Researcher: What is the target?

Modeller: It is TabA, a toxin-antitoxin biofilm protein from Bacillota, possibly just one domain of it. The site is mostly strands and loops, mixing hydrophobic side chains with charged ones. Every structure and binding outcome here is a computed prediction, not a measurement.

Researcher: The target sequence is MIRDKIENIGQYEGSHPLFRIAFAYLKNYQGAEVGKYHLDNGVFAMVQRYTAKQESECTWEAHKKYIDIQYIVSGQETICTAYENNLTITVPYNPEKDISFYEGEGTRQELNGGEFLILFPWDTHKPGIGEGNVEKIVVKIPY

The starting design, a 74-residue helical minibinder, is MNEELKEKLKKIAEDFASSGMSYQEYYDKLESQINEFGDPTEEELEELEEMLEVYAYPGSVAFQFLDSYRRRRQ

What happens with F16R, S18Q and Y57R together?

Modeller: That mutant ranks far worse, so the start remains the current lead. Originally, binder Phe16 rests against target Lys53, Ser18 hydrogen-bonds to the backbone-rich strand site at target Thr51, and binder Tyr57 lies among target Gln48, Tyr50, Pro127, Gly128 and Lys136. The mutant has no reliable placement. Both new arginines replace rings beside target lysines, so repulsion is plausible.

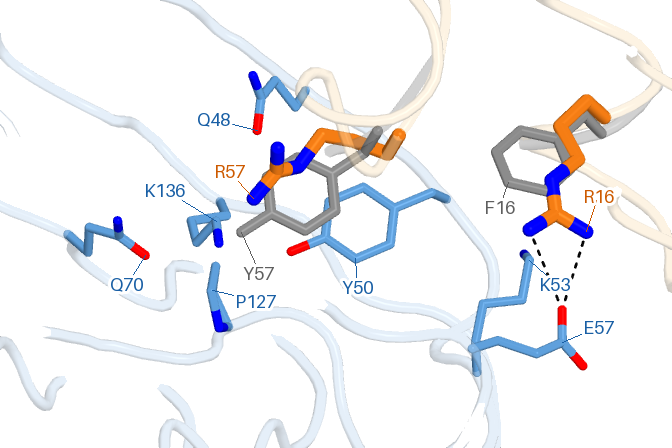
Y57R and F16R near target Tyr50, Lys53 and Lys136, with old side chains gray, new ones orange and target residues blue. The close-ups each come from a single predicted structure, whose polar contacts are dashed; the text goes by what most predictions agree on, which may be fewer bonds.

Researcher: And S22A, E49K and E53H?

Modeller: They are computed to be strongly unfavorable, and no dependable pose emerges. Binder Ser22 and Glu53 only graze the target, but Glu49 forms a salt bridge with target Lys97. Reversing that charge is the likeliest cause, though it isn't isolated.

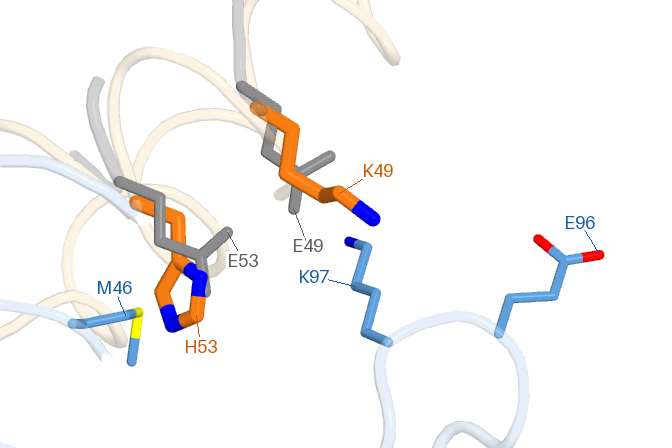
E53H and E49K with target Met46, Glu96 and Lys97.

Researcher: How about E53K, V54I and Y55L?

Modeller: This mutant is inferior by the score, so the start stays. In the binder's third helix, Val54 meets target Gly35 and Tyr55 covers target Val34. The mutant's position is too uncertain to show which change matters.

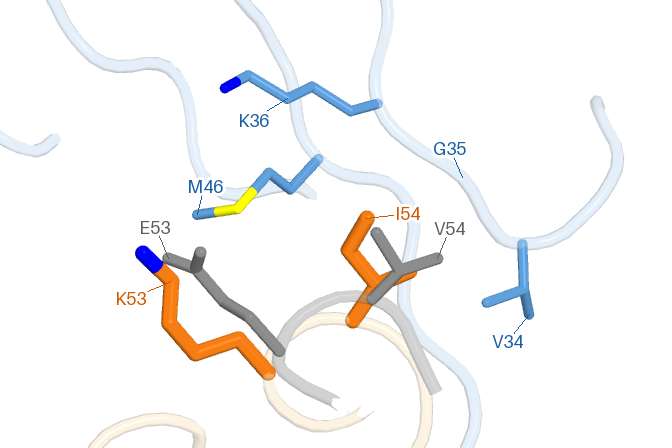
V54I and E53K with target Val34, Gly35, Lys36 and Met46.

Researcher: What about F16Y, Y23K and F63V?

Modeller: The combination ranks better and becomes the current lead. Binder Tyr16 keeps the packing and backbone hydrogen bond with target Lys53. Binder Lys23 trades tyrosine's packing for a backbone hydrogen bond with target Glu57, whose charge may suit it. Binder Val63 touches only target Lys97, where phenylalanine also reached Asn94, Ile99 and Phe101. That broad contact seems dispensable, but no single change can take the credit.

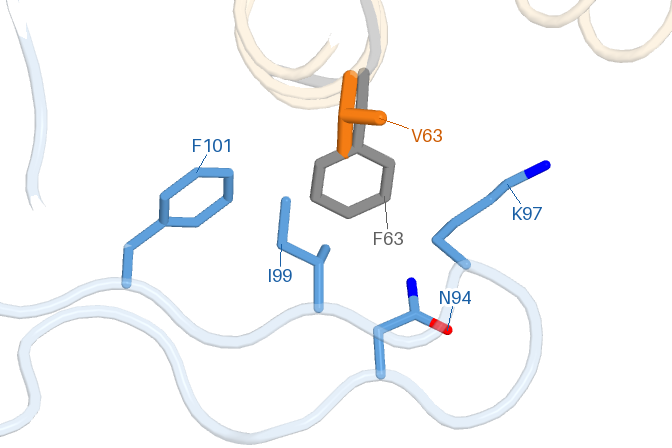
F63V with target Asn94, Lys97, Ile99 and Phe101.

Researcher: What does G59P do alone?

Modeller: It is far superior by the score and joins the current lead. Binder Gly59, at the start of the fourth helix, has no persistent contact, whereas proline sits against target Met46. Its ring offers a nonpolar surface and may also stiffen the backbone where a helix readily accepts proline. The gain comes even though binder Tyr57 loses a hydrogen bond to target Glu77 and its contact with Gly128.

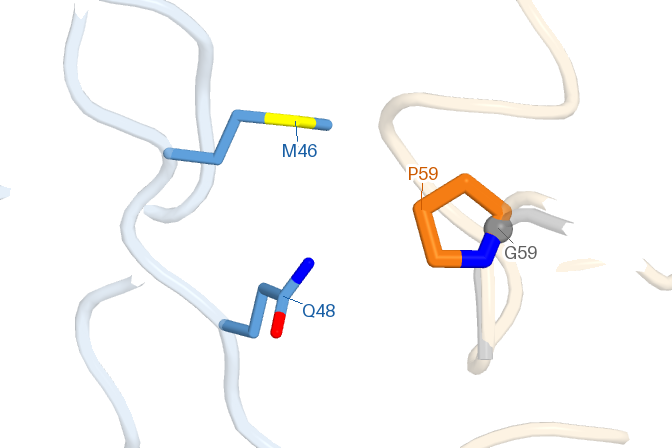
G59P with target Met46 and Gln48.

Researcher: And A17H, S18Y and Y57L?

Modeller: These rank far worse and are dropped. In the current lead, binder Ala17 and Ser18 make backbone hydrogen bonds with target Thr51, and Tyr57 hydrogen-bonds to target Lys136. The mutant finds no convincing pose. Larger residues might crowd the close approach to Thr51, and leucine has no hydroxyl.

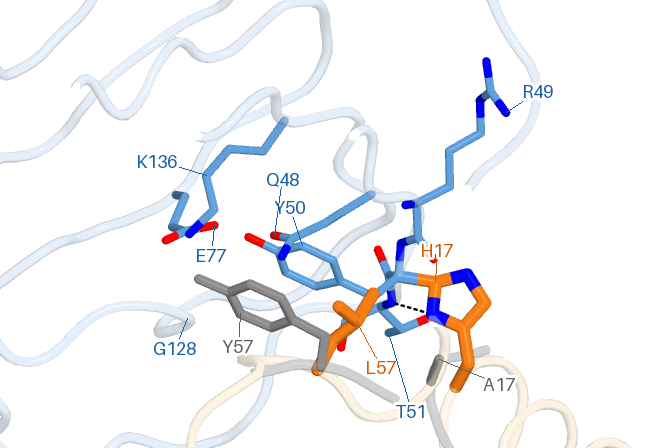
Y57L and A17H with target Gln48, Tyr50, Thr51 and Lys136.

Researcher: How do Y16D, S18L and Q64V fare?

Modeller: The prediction is strongly unfavorable, leaving the current lead in place. Binder Asp16 gains a salt bridge with target Lys53 but gives up the ring's packing and the backbone bond. Leu18 still bonds to target Thr51, and Val64 still meets target Phe101. Elsewhere, binder Ser19 loses its bond to Lys53 and Glu46 its salt bridge with target Lys97. New contacts from binder Ala17 and Tyr57 apparently don't compensate.

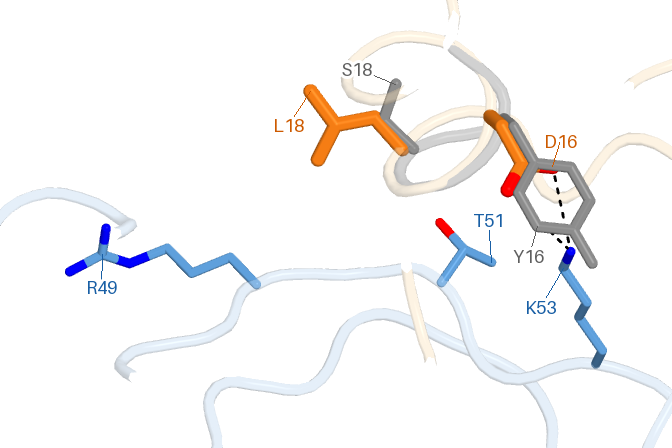
Y16D and S18L with target Arg49, Thr51 and Lys53.

Researcher: What about Y16W, E46D and S60V?

Modeller: That mutant is far inferior by the score and is set aside. Binder Trp16 preserves the contacts with target Lys53, but the shorter Asp46 hardly reaches target Lys97, losing the salt bridge. Binder Val60 adds packing on target Ile99 while surrendering serine's hydrogen bond to target Glu61. Those polar losses may outweigh the extra nonpolar contact.

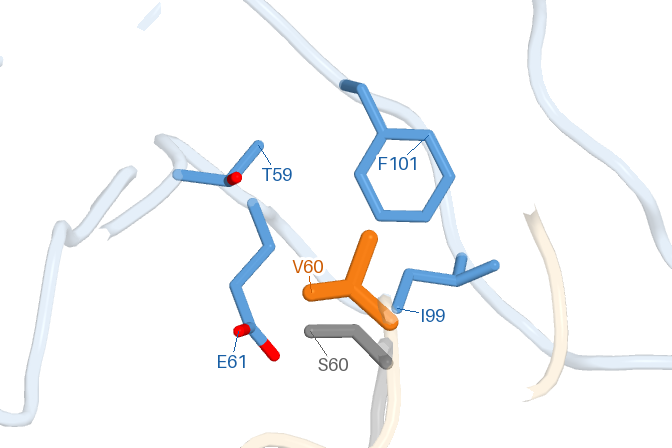
S60V with target Thr59, Glu61, Ile99 and Phe101.

Researcher: And E53Q, V54I and R72K?

Modeller: Together they are computed to be favorable, and all three enter the current lead. Binder Ile54, one carbon larger than valine, reaches target Lys36 as well as Gly35. Binder Gln53 just brushes target Met46, as glutamate did, and position 72 stays off the interface. Better packing is a reasonable guess, but V54I also appears in an earlier, poorer mutant, so its companions matter.

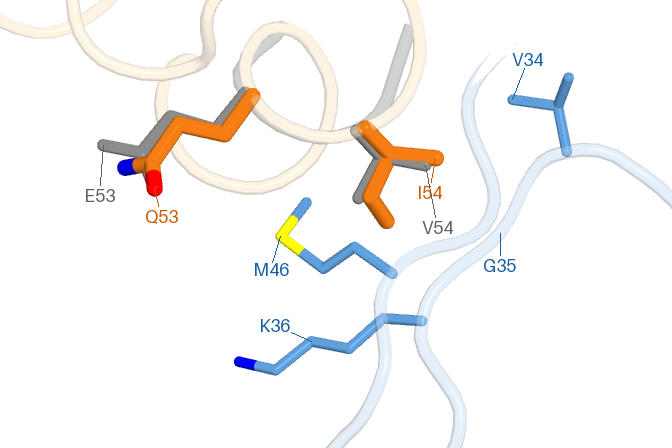
V54I and E53Q with target Val34, Gly35, Lys36 and Met46.

Researcher: What does P40L do?

Modeller: The ranking is essentially level, so Pro40 stays. Neither residue in this binder loop makes lasting contact with the target.

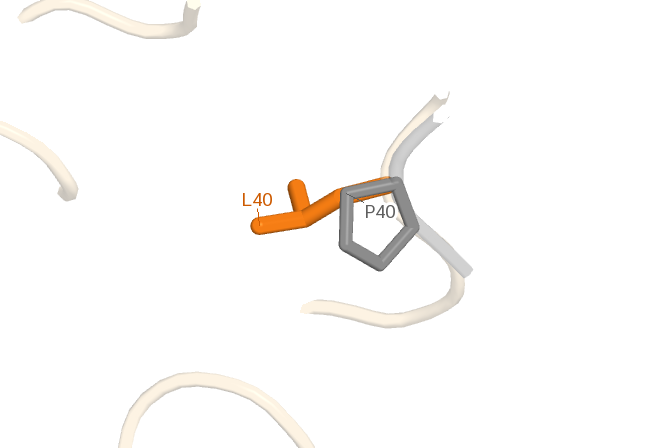
P40L, with no target residue near enough to draw.

Researcher: How about A17E, Y55V and S60H?

Modeller: They rank far worse and are not kept. Binder Ala17 pairs with the backbone of target Thr51, Tyr55 covers target Val34, and Ser60 bonds to target Glu61. With all three sites altered, the mutant cannot be placed confidently, and the causes can't be separated.

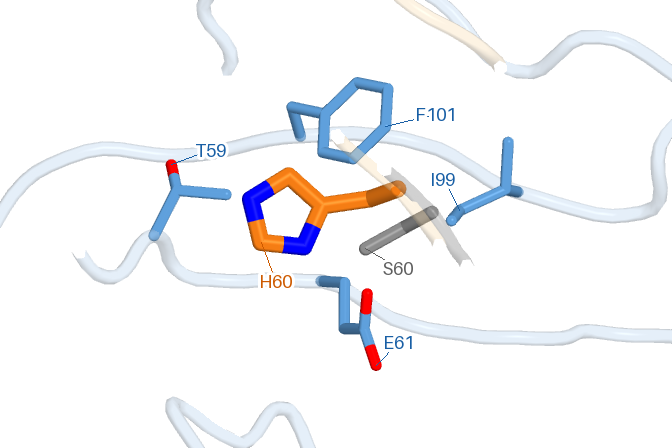
S60H with target Thr59, Glu61, Ile99 and Phe101.

Researcher: And Y57R by itself?

Modeller: It is inferior by the score, so tyrosine stays. Binder Arg57 still lies against target Gln48 and Tyr50, but both the packing and the hydrogen bond with target Lys136 disappear. Tyrosine's hydroxyl can accept a bond from lysine, whereas arginine brings a like charge. That lost partnership probably explains the drop.

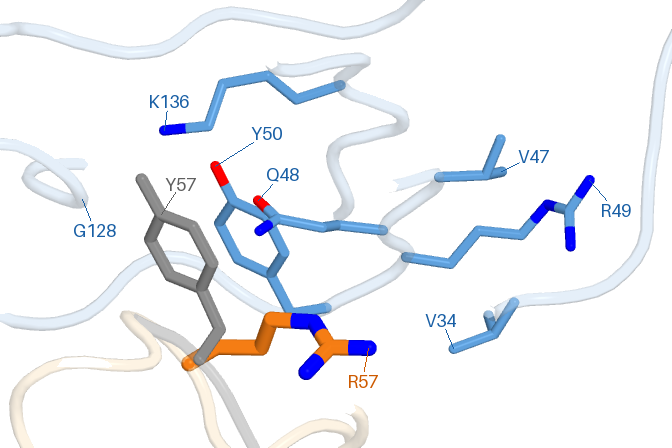
Y57R with target Gln48, Tyr50 and Lys136.

Researcher: What about M1G, Q24K and Q64L?

Modeller: The score treats them as neutral, and the current lead holds. Binder positions 1 and 24 have no stable target contact before or after, and Leu64 rests on target Phe101 as glutamine does.

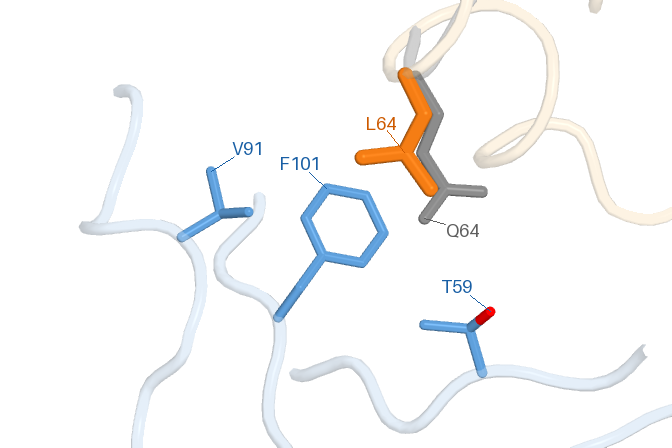
Q64L with target Thr59, Val91 and Phe101.

Researcher: And Q64L with D39N and R71K?

Modeller: This mutant ranks about the same and isn't adopted. Binder positions 39 and 71 stay clear of the interface. Leu64 again meets target Phe101, suggesting that a more hydrophobic residue adds little there.

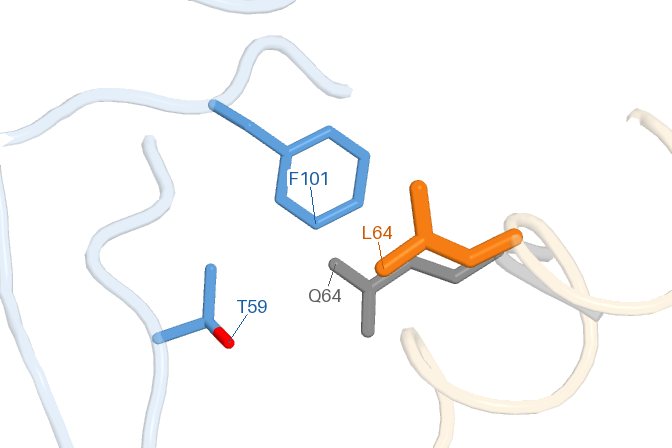
Q64L with target Thr59 and Phe101.

Researcher: How do A17V, E46K and Y57L fare?

Modeller: They are computed to be highly unfavorable and are discarded. Binder Val17 keeps its backbone pairing with target Thr51 and adds contact with target Tyr50, but binder Ser18 loses its bond to Thr51. Lys46 drops glutamate's faint contact with target Lys97, and binder Leu57 loses target Lys136. Fresh packing from binder Pro58, Val63 and Gln64 seemingly can't replace the hydrogen bonds.

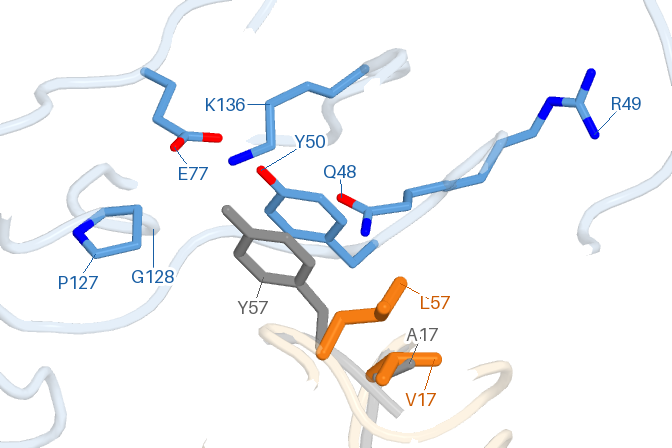
Y57L and A17V with target Gln48, Tyr50, Pro127 and Lys136.

Researcher: What about A17P, E50Y and Y57V?

Modeller: The result is far inferior by the score, so the current lead stands. Binder Pro17 keeps the Thr51 pairing and touches target Tyr50, yet its neighbors Tyr16 and Ser18 lose their backbone bonds to the target, perhaps through proline's constraint. Binder Val57 no longer reaches target Lys136. The binder's new Tyr50 only skims target Lys36, which binder Ile54 stops touching.

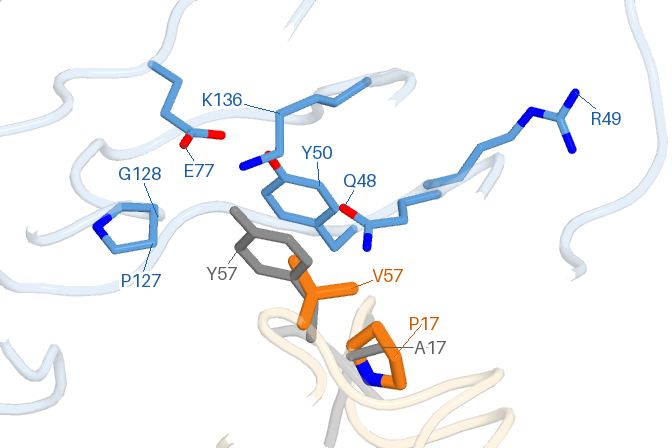
Y57V and A17P with target Gln48, Tyr50, Pro127 and Lys136.

Researcher: And E50P, Y57W and Q64E?

Modeller: That mutant ranks far worse and is not carried forward. Binder Trp57 hydrogen-bonds to target Gln48 and spreads onto target Lys53, Pro127 and Gly128, but it too loses Lys136. Binder Glu64 scarcely meets target Phe101, and Lys23 loses its bonds to target Glu57 and Thr59. Pro50 makes no steady contact, though it could distort the binder's third helix.

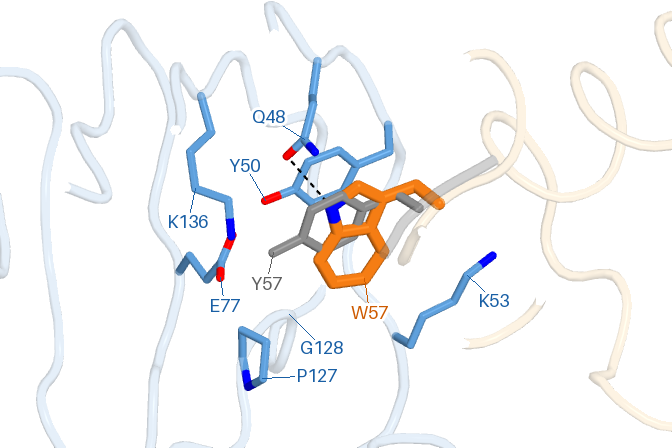
Y57W with target Gln48, Tyr50, Lys53, Pro127 and Lys136.

Researcher: Which design comes out best overall?

Modeller: The one carrying F16Y, Y23K, E53Q, V54I, G59P, F63V and R72K. It ranks far better than the start, with a confidently predicted interface.

Its sequence is MNEELKEKLKKIAEDYASSGMSKQEYYDKLESQINEFGDPTEEELEELEEMLQIYAYPPSVAVQFLDSYRRKRQ

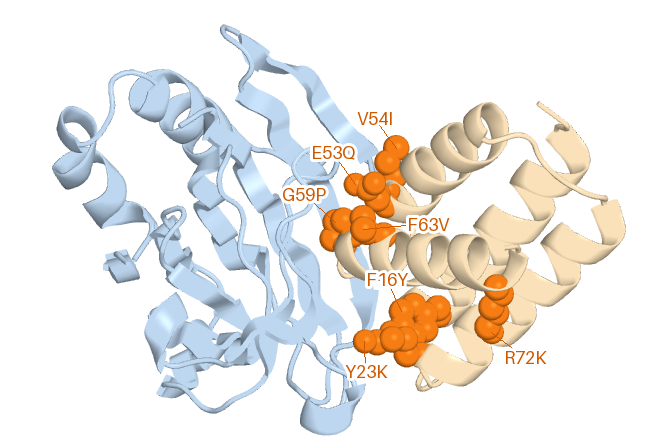
The final complex, with the target pale blue, the binder pale orange and side chains that differ from the start as orange spheres.

Researcher: So what does this target want from a binder?

Modeller: The predictions favor proline at binder position 59 against target Met46, and tyrosine at 57, packing on target Gln48 and Tyr50 while bonding to Lys136. Those two have support from single changes.

Less directly, they favor an aromatic residue at binder position 16 and small ones at 17 to 19, preserving backbone bonds with target Thr51 and Lys53. The best design also sets Lys23 by target Glu57, Glu49 by target Lys97, and Ser60 by target Glu61. Binder Ile54 and Tyr55 cover target Val34 to Lys36, while modest side chains at 63 and 64 suffice against target Lys97 and Phe101.

They argue against replacing binder Tyr57, enlarging positions 17 and 18, putting positive charge at 46 or 49 near target Lys97, and trading hydrogen bonds for extra bulk.